Q: The target is a DUF503 domain-containing protein from Bacillota.

Target sequence: MFIYLLEVELLLEDCYSLKDKRRIIRSILDYARNQLKISSCEISNHDTYNLTRLGFVTISNQRNLAKDMLEQWLERIISYYPVQLQHYIIEER

Starting antibody Fv: VH: QVQLVQSGAEVKKPGASVKLSCKASGYDFSDDYINWVRQAPGQGLEWIGRILPGIGYASYAQKFQGRATLTADESTSTAYMELSSLRSEDTAVYFCARTPIFPFLPDSGYWGQGTLVTVSS VL: DIQMTQSPSSLSASVGDRVTITCRASQSVSSYLNWYQQKPGKAPKLLIYAASSLESGVPSRFSGSGSGTDFTLTISSLQPEDFATYYCQQSSSKPTTFGQGTKVEIK

Co-folded model of the target and the binder:
Amino acid sequence: MFIYLLEVELLLEDCYSLKDKRRIIRSILDYARNQLKISSCEISNHDTYNLTRLGFVTISNQRNLAKDMLEQWLERIISYYPVQLQHYIIEER
Amino acid sequence: QVQLVQSGAEVKKPGASVKLSCKASGYDFSDDYINWVRQAPGQGLEWIGRILPGIGYASYAQKFQGRATLTADESTSTAYMELSSLRSEDTAVYFCARTPIFPFLPDSGYWGQGTLVTVSS
Amino acid sequence: DIQMTQSPSSLSASVGDRVTITCRASQSVSSYLNWYQQKPGKAPKLLIYAASSLESGVPSRFSGSGSGTDFTLTISSLQPEDFATYYCQQSSSKPTTFGQGTKVEIK
């Protein structure tokens, strides 16, 4: 059994309100939960309008599938959403 | 009803610029991407870029960086694409397409009717 | 950029035939793949998103499968209205890219 964690820190480009931040973050987290079937949450920076840290966790009995899915999810996040990647970690737990 | 209505056909000479419009209705214009995609005669589809009108965030395919400019006017719910330094190979039908940012929606489910831009000397 | 290669470039088939179109990505796109139908003079119409999810209002004879690099669009029983060009599109990485298209002609 393999458990993988993705932690990602994102700068939200041209975001000047917590409302706009929350819409973008909710879309990211809800897509992960409902389309990818992985656990997700905002880890920190809840009250900062242009910075967020998000966490995603998945489990698989195939190590490469869990890791690859999180790597592709990270690429989708930074390609689709108005965010800049500041830092990330992908770790087996 | 979601609708995207595009401006009319344009004929331009090489070196000129063109500015196309895409008027949106039936949804919250500020909250979803407007994509621009073109199709040269007899050819496939080519993504130019997209804009999120509510924050003014635009991104572009590298091929169009520096030539294409995407803007949006929230007060009129209208997106604009300007393409400069036109060449004959820019002759194409230009589409706008909405991509909802909210989850569970398809990437490009609603398209404008397209605008033909002809570049000839 | 991720290149999308469709096969075949064109095909002719009869009403009622099963039609299969394939799309190959130059690198993994996971399940971030869409299929479109385009008729002459019209905008593309979304058929399938997320590799296998059927768009609302699209007939159930259309289906999609695959993940990673290899994807398939199937029309289980071709109808006269299915004469069109079909495109795949990856939405995994920017720039989003389309296959070159597959023209389906009905005899």

All structures and binding outcomes here are computed, not measured.

Q: With each chain numbered sequentially, H: and L: marking heavy and light, and target residues unprefixed, what do H:F102→Y and H:S108→F do?

A: Predicted affinity rises, making this design the reference. In CDR-H3, H:F102 only grazes S27, whereas tyrosine lies against helical residues R23, R26, S27 and D30 and hydrogen-bonds to D30. Neither side chain at H:108 holds a target contact. Tyrosine looks the likelier cause, though this pair cannot establish that.

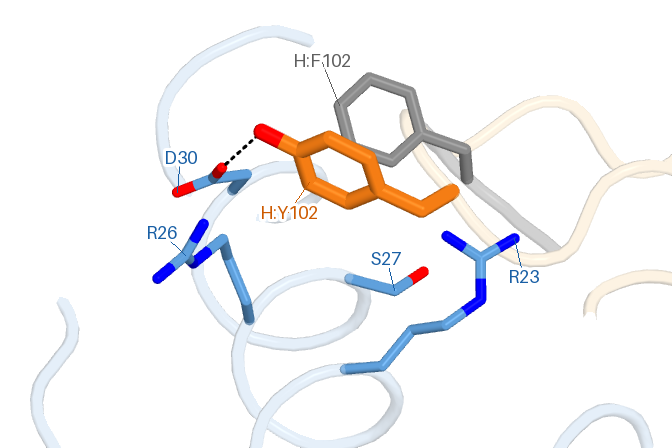
H:F102→Y beside R23, R26, S27 and D30, with the old side chain gray, the new one orange and target residues blue. Here and below, any dashes link polar atoms that lie close in one sampled model; some don't hold up in repeat predictions, and the text doesn't count them.

Q: What about H:L105→F?

A: Predicted affinity holds level, and the reference stays. Neither residue at this CDR-H3 position steadily engages the target, so the ring apparently adds nothing.

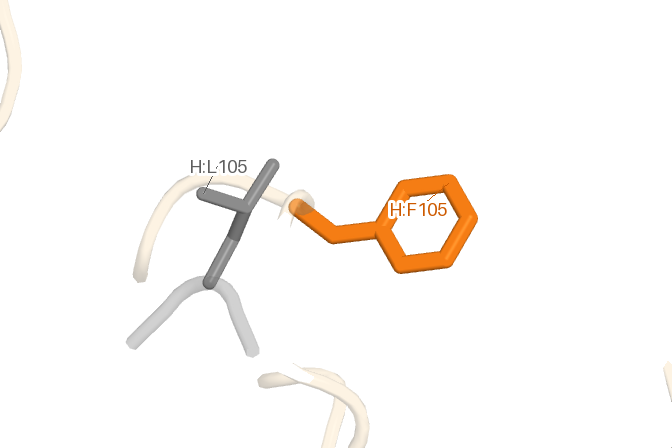
H:L105→F, with no target residue close enough to draw.

Q: And H:I101→V with L:S91→K?

A: Predicted affinity falls sharply, and the complex cannot be modelled reliably. In the reference, the H:I101 backbone hydrogen-bonds to S27, and L:S91 in CDR-L3 brushes R76. Valine may fill too little space, or lysine may repel R76; the effects cannot be separated.

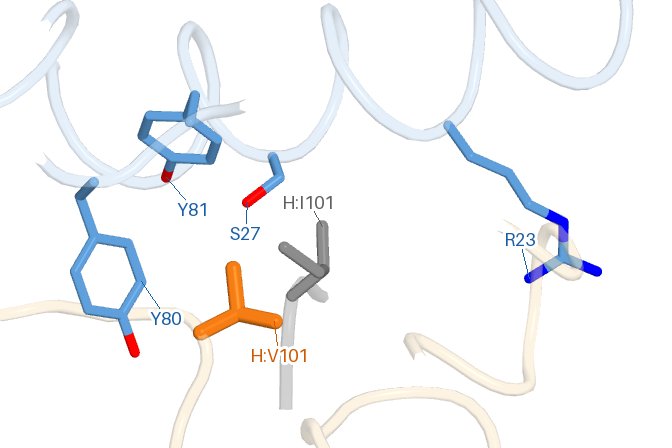
H:I101→V near R23, S27, Y80 and Y81.

Q: What happens with the reversal H:Y102→F alone?

A: Predicted affinity falls. Phenylalanine still rests against R26, S27 and D30, but loses the R23 contact and the hydrogen bond to D30. Only the hydroxyl differs, which suggests that it helps the ring fit this polar helix face.

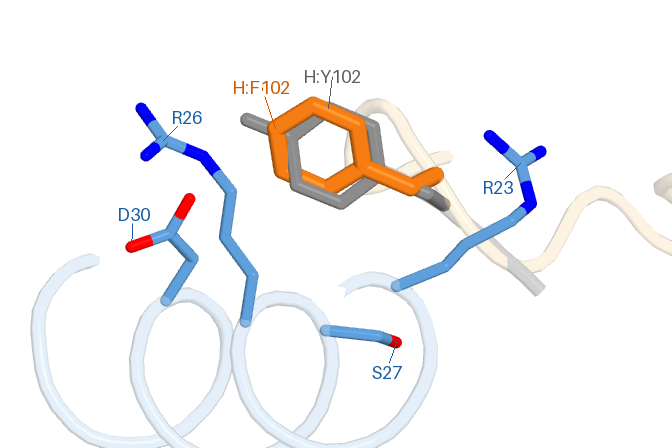
H:Y102→F beside R23, R26, S27 and D30.

Q: How do H:Y57→F and L:Y32→Q fare?

A: They lower predicted affinity. In CDR-H2, H:F57 keeps the tyrosine's contact with P82 but loses E13. In CDR-L1, glutamine still meets R76 and trades packing against Y31 for a hydrogen bond. Contacts from H:R50, H:T99 and H:P100 to Y80 also disappear, so either mutation may loosen the surrounding fit.

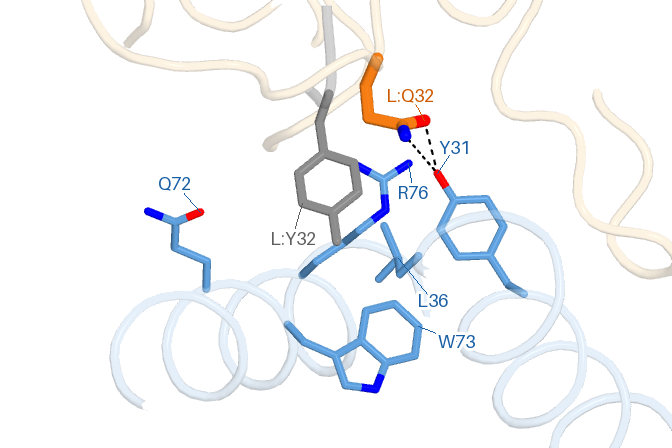
L:Y32→Q among Y31, L36, Q72, W73 and R76.

Q: What follows from H:Y57→A with H:I101→F?

A: There is a large fall in predicted affinity. Alanine retains P82 but not E13. H:F101 keeps the backbone bond to S27 and adds packing with R23, I24, S27 and Y81, yet the H:D32 salt bridge to R23 breaks and H:I55 leaves P82. The ring may displace useful neighbors.

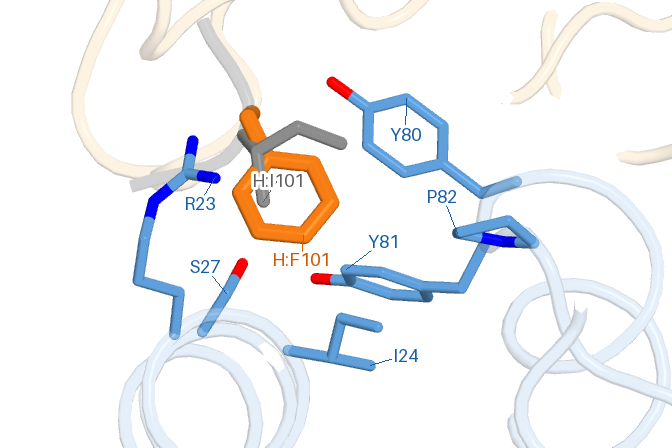
H:I101→F among R23, I24, S27, Y80, Y81 and P82.

Q: And if H:I101→F accompanies H:I55→S?

A: Predicted affinity falls. Serine gives up the CDR-H2 isoleucine's packing against D20 and P82. H:F101 reaches R23, I24, Y81 and P82, and again the H:D32 salt bridge to R23 goes. That recurrence hints at crowding by phenylalanine, although both designs carry another mutation.

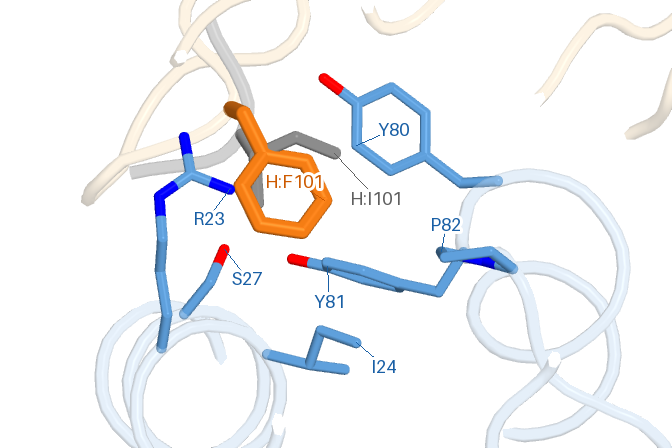
H:I101→F among R23, I24, S27, Y80, Y81 and P82.

Q: What does H:A58→T do?

A: It raises predicted affinity and enters the reference. Neither residue at this CDR-H2 position holds a target contact. H:L52 gains contact with P82, while H:Y57 loses E13 and H:R50 loses its bond to the Y80 backbone. The loop may settle differently, but these contacts do not explain the rise.

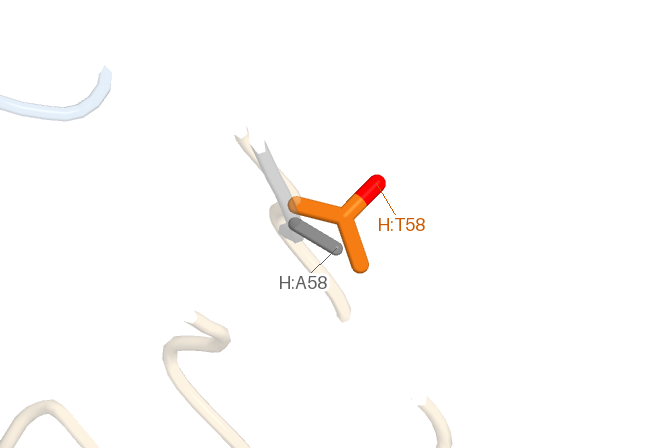
H:A58→T, with no target residue close enough to draw.

Q: How about H:Y102→G?

A: Predicted affinity falls steeply, leaving no trustworthy binding arrangement. Glycine removes the ring lying along R26, S27 and D30, together with its hydrogen bond to D30. Compared with phenylalanine's milder loss, this suggests the ring itself matters, though added loop flexibility could contribute.

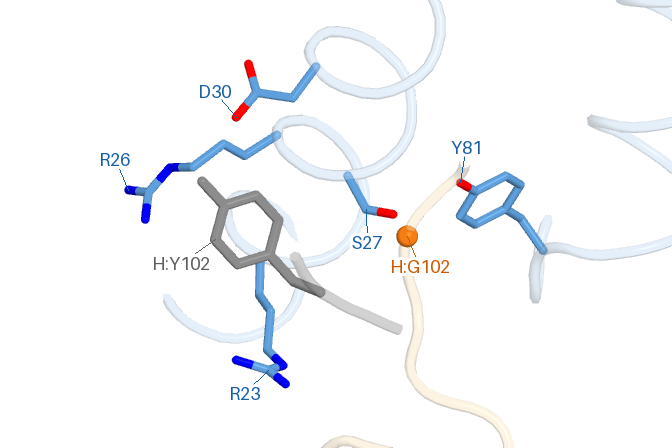
H:Y102→G laid onto the reference pose, near R23, R26, S27, D30 and Y81.

Q: What is the effect of L:P95→L?

A: A large fall in predicted affinity results. Neither residue steadily touches the target, but the antibody shifts position. H:Y57 regains E13 and H:I101 meets Y81, while the H:D32–R23 salt bridge, H:I101–S27 bond and H:Y102–R26 packing vanish. Proline probably holds CDR-L3 in a shape that supports the interface.

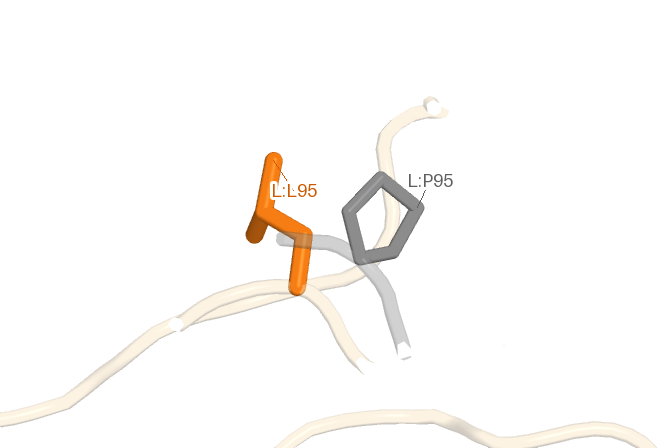
L:P95→L, with the old binder laid onto the new pose and no target residue close enough to draw.

Q: What about H:D31→E with H:D107→S?

A: Predicted affinity rises, and both join the reference. In CDR-H1, H:D31 contacts R23 but sits near the like-charged D20. The longer glutamate keeps the packing and backbone bond to R23, adds a salt bridge and escapes that close approach. H:S107 drops aspartate's marginal contacts with R76 and Y80. Elsewhere, the H:F104 backbone bonds to S27, while H:L52–P82, L:S28–Q72 and L:Y32–Y31 contacts lapse. Better charge pairing is plausible, but neither mutation is isolated.

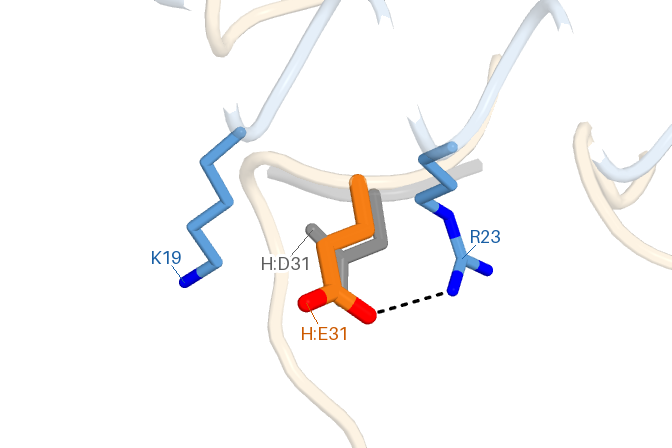
H:D31→E near K19 and R23.

Q: And H:E31→D with H:P103→S?

A: Predicted affinity falls heavily, and the antibody's placement becomes uncertain. The reversal shortens the side chain that pairs with R23, while serine replaces a CDR-H3 proline that merely skims S27. Earlier designs dock with H:D31, so lost loop rigidity is a reasonable but unproven suspect.

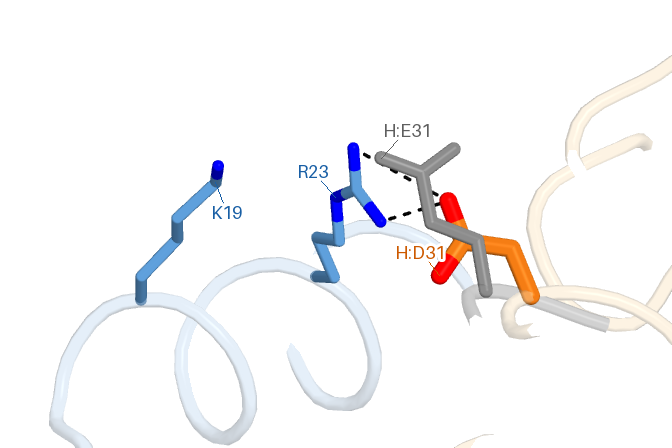
H:E31→D near K19 and R23.

Q: How does H:P100→L fare?

A: Predicted affinity falls a long way, with no dependable model of the complex. H:P100 hydrogen-bonds to Y80 through its backbone. Leucine could chemically do the same, so proline's role is probably to shape the loop that presents this bond.

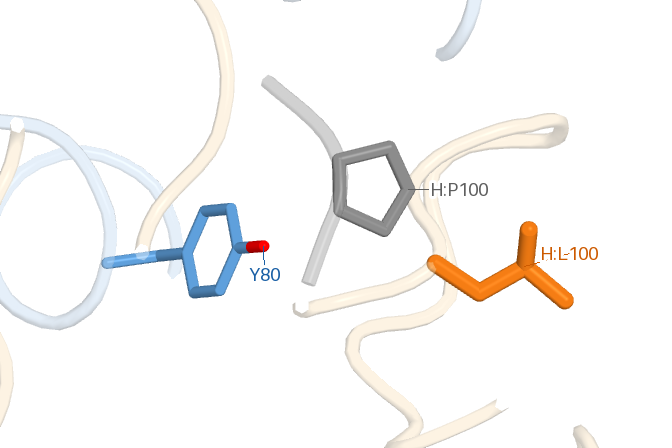
H:P100→L laid onto the reference pose, beside Y80.

Q: What do H:P103→A and L:Y32→H do?

A: Together they sharply lower predicted affinity, and no convincing docking emerges. Alanine replaces the proline skimming S27, and histidine offers a smaller ring where tyrosine rests against R76. Both designs lacking H:P103 lose a reliable fit, consistent with a structural role, though histidine could also be responsible here.

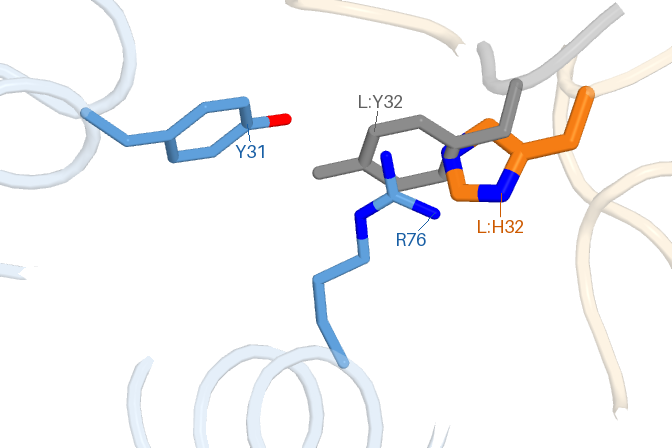
L:Y32→H near Y31 and R76.

Q: What happens with H:Y33→W?

A: Predicted affinity is essentially unchanged, so tyrosine stays. At this CDR-H1 position, tryptophan preserves the packing against Y80 and the bond to its backbone, and extends to Y81 and P82. H:L105 gains a backbone bond to Y80, while H:I55 exchanges P82 for D14. The larger ring seems to fit without net benefit.

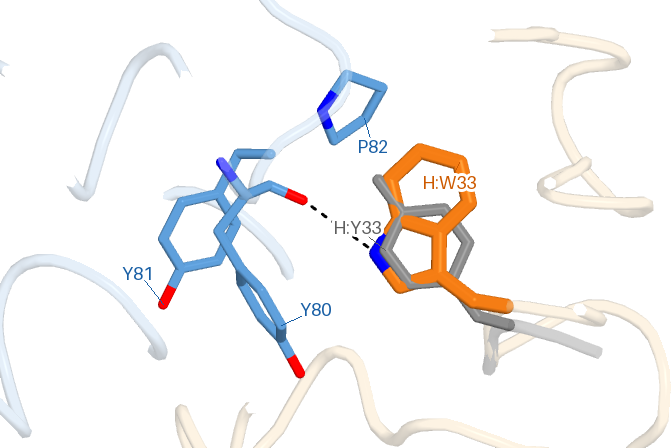
H:Y33→W beside Y80, Y81 and P82.

Q: And H:L52→V with H:F104→Y?

A: The fall in predicted affinity is large, and the binding mode is unresolved. H:L52 has only glancing contact with P82, whereas H:F104 nestles among Y31, W73, Y80 and Y81, its backbone bonded to S27. A hydroxyl may be hard to accommodate in that aromatic pocket, though valine could instead disturb CDR-H2.

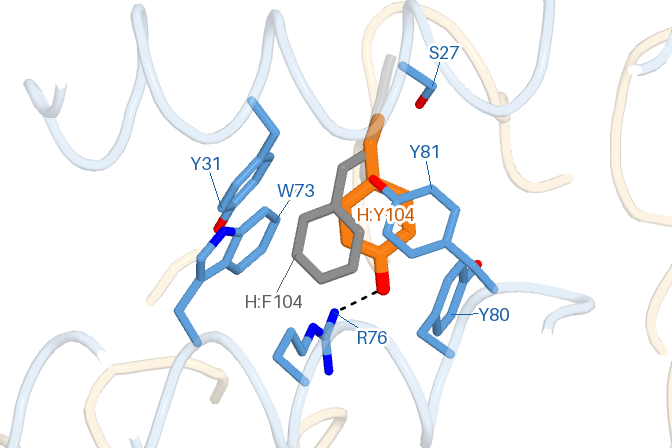
H:F104→Y among S27, Y31, W73, R76, Y80 and Y81.

Q: What about H:I101→L?

A: Predicted affinity falls markedly. Leucine keeps Y81 and the backbone bond to S27, but its packing moves from I24 to S27. H:Y33 packing and the H:P100 bond to Y80 disappear, as does H:Y102 contact with R23, despite new contacts to D14, Q72 and R76. Since the residues are isomers, shape probably matters more than hydrophobicity here.

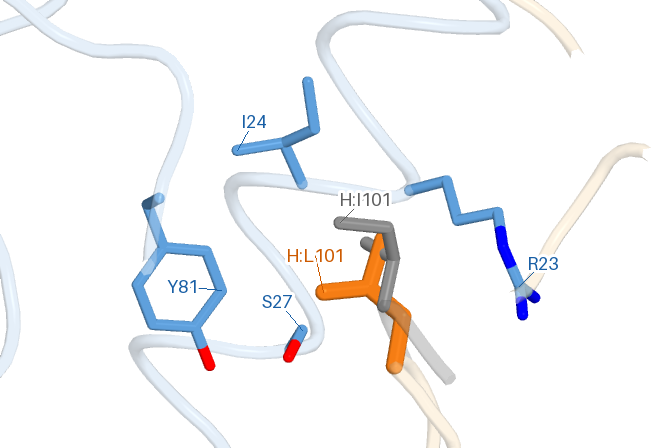
H:I101→L near R23, I24, S27 and Y81.

Q: Which design is best overall?

A: The one carrying H:D31→E, H:A58→T, H:F102→Y, H:D107→S and H:S108→F. Its predicted affinity is far above the start's, and its interface is modelled with confidence.

Final sequence: VH: QVQLVQSGAEVKKPGASVKLSCKASGYDFSEDYINWVRQAPGQGLEWIGRILPGIGYTSYAQKFQGRATLTADESTSTAYMELSSLRSEDTAVYFCARTPIYPFLPSFGYWGQGTLVTVSS VL: DIQMTQSPSSLSASVGDRVTITCRASQSVSSYLNWYQQKPGKAPKLLIYAASSLESGVPSRFSGSGSGTDFTLTISSLQPEDFATYYCQQSSSKPTTFGQGTKVEIK

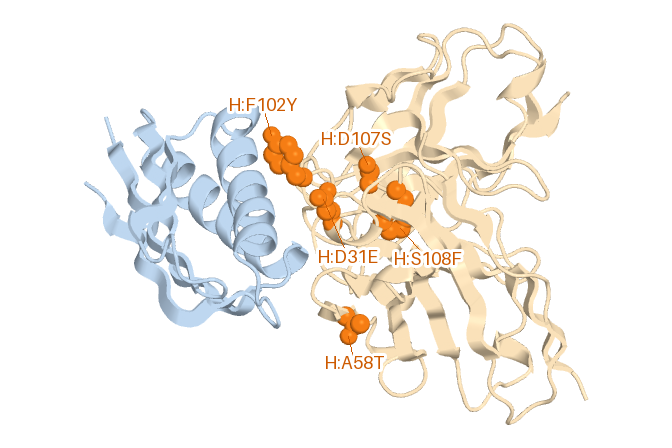
The final complex, with the target pale blue, the binder pale orange and side chains that differ from the start as orange spheres.

Q: What does this target want from a binder?

A: The predictions favor a CDR-H3 with tyrosine at H:102, lying along the R23–D30 helix face and bonding to D30, and isoleucine at H:101 against I24 and Y81. H:F104 occupies the aromatic pocket of Y31, W73, Y80 and Y81, though its importance is not isolated.

Around that core, the favored design places acidic H:E31 and H:D32 against R23, an aromatic H:33 on Y80 (tyrosine or tryptophan), H:I55 and H:Y57 against P82, and L:Y32 against R76. Threonine is preferred to alanine at H:58, for unclear reasons.

The predictions argue against reshaping H:101, stripping the hydroxyl or ring from H:102, and replacing the prolines H:100, L:95 and probably H:103. Extra bulk at H:33 or H:105 brings no predicted gain.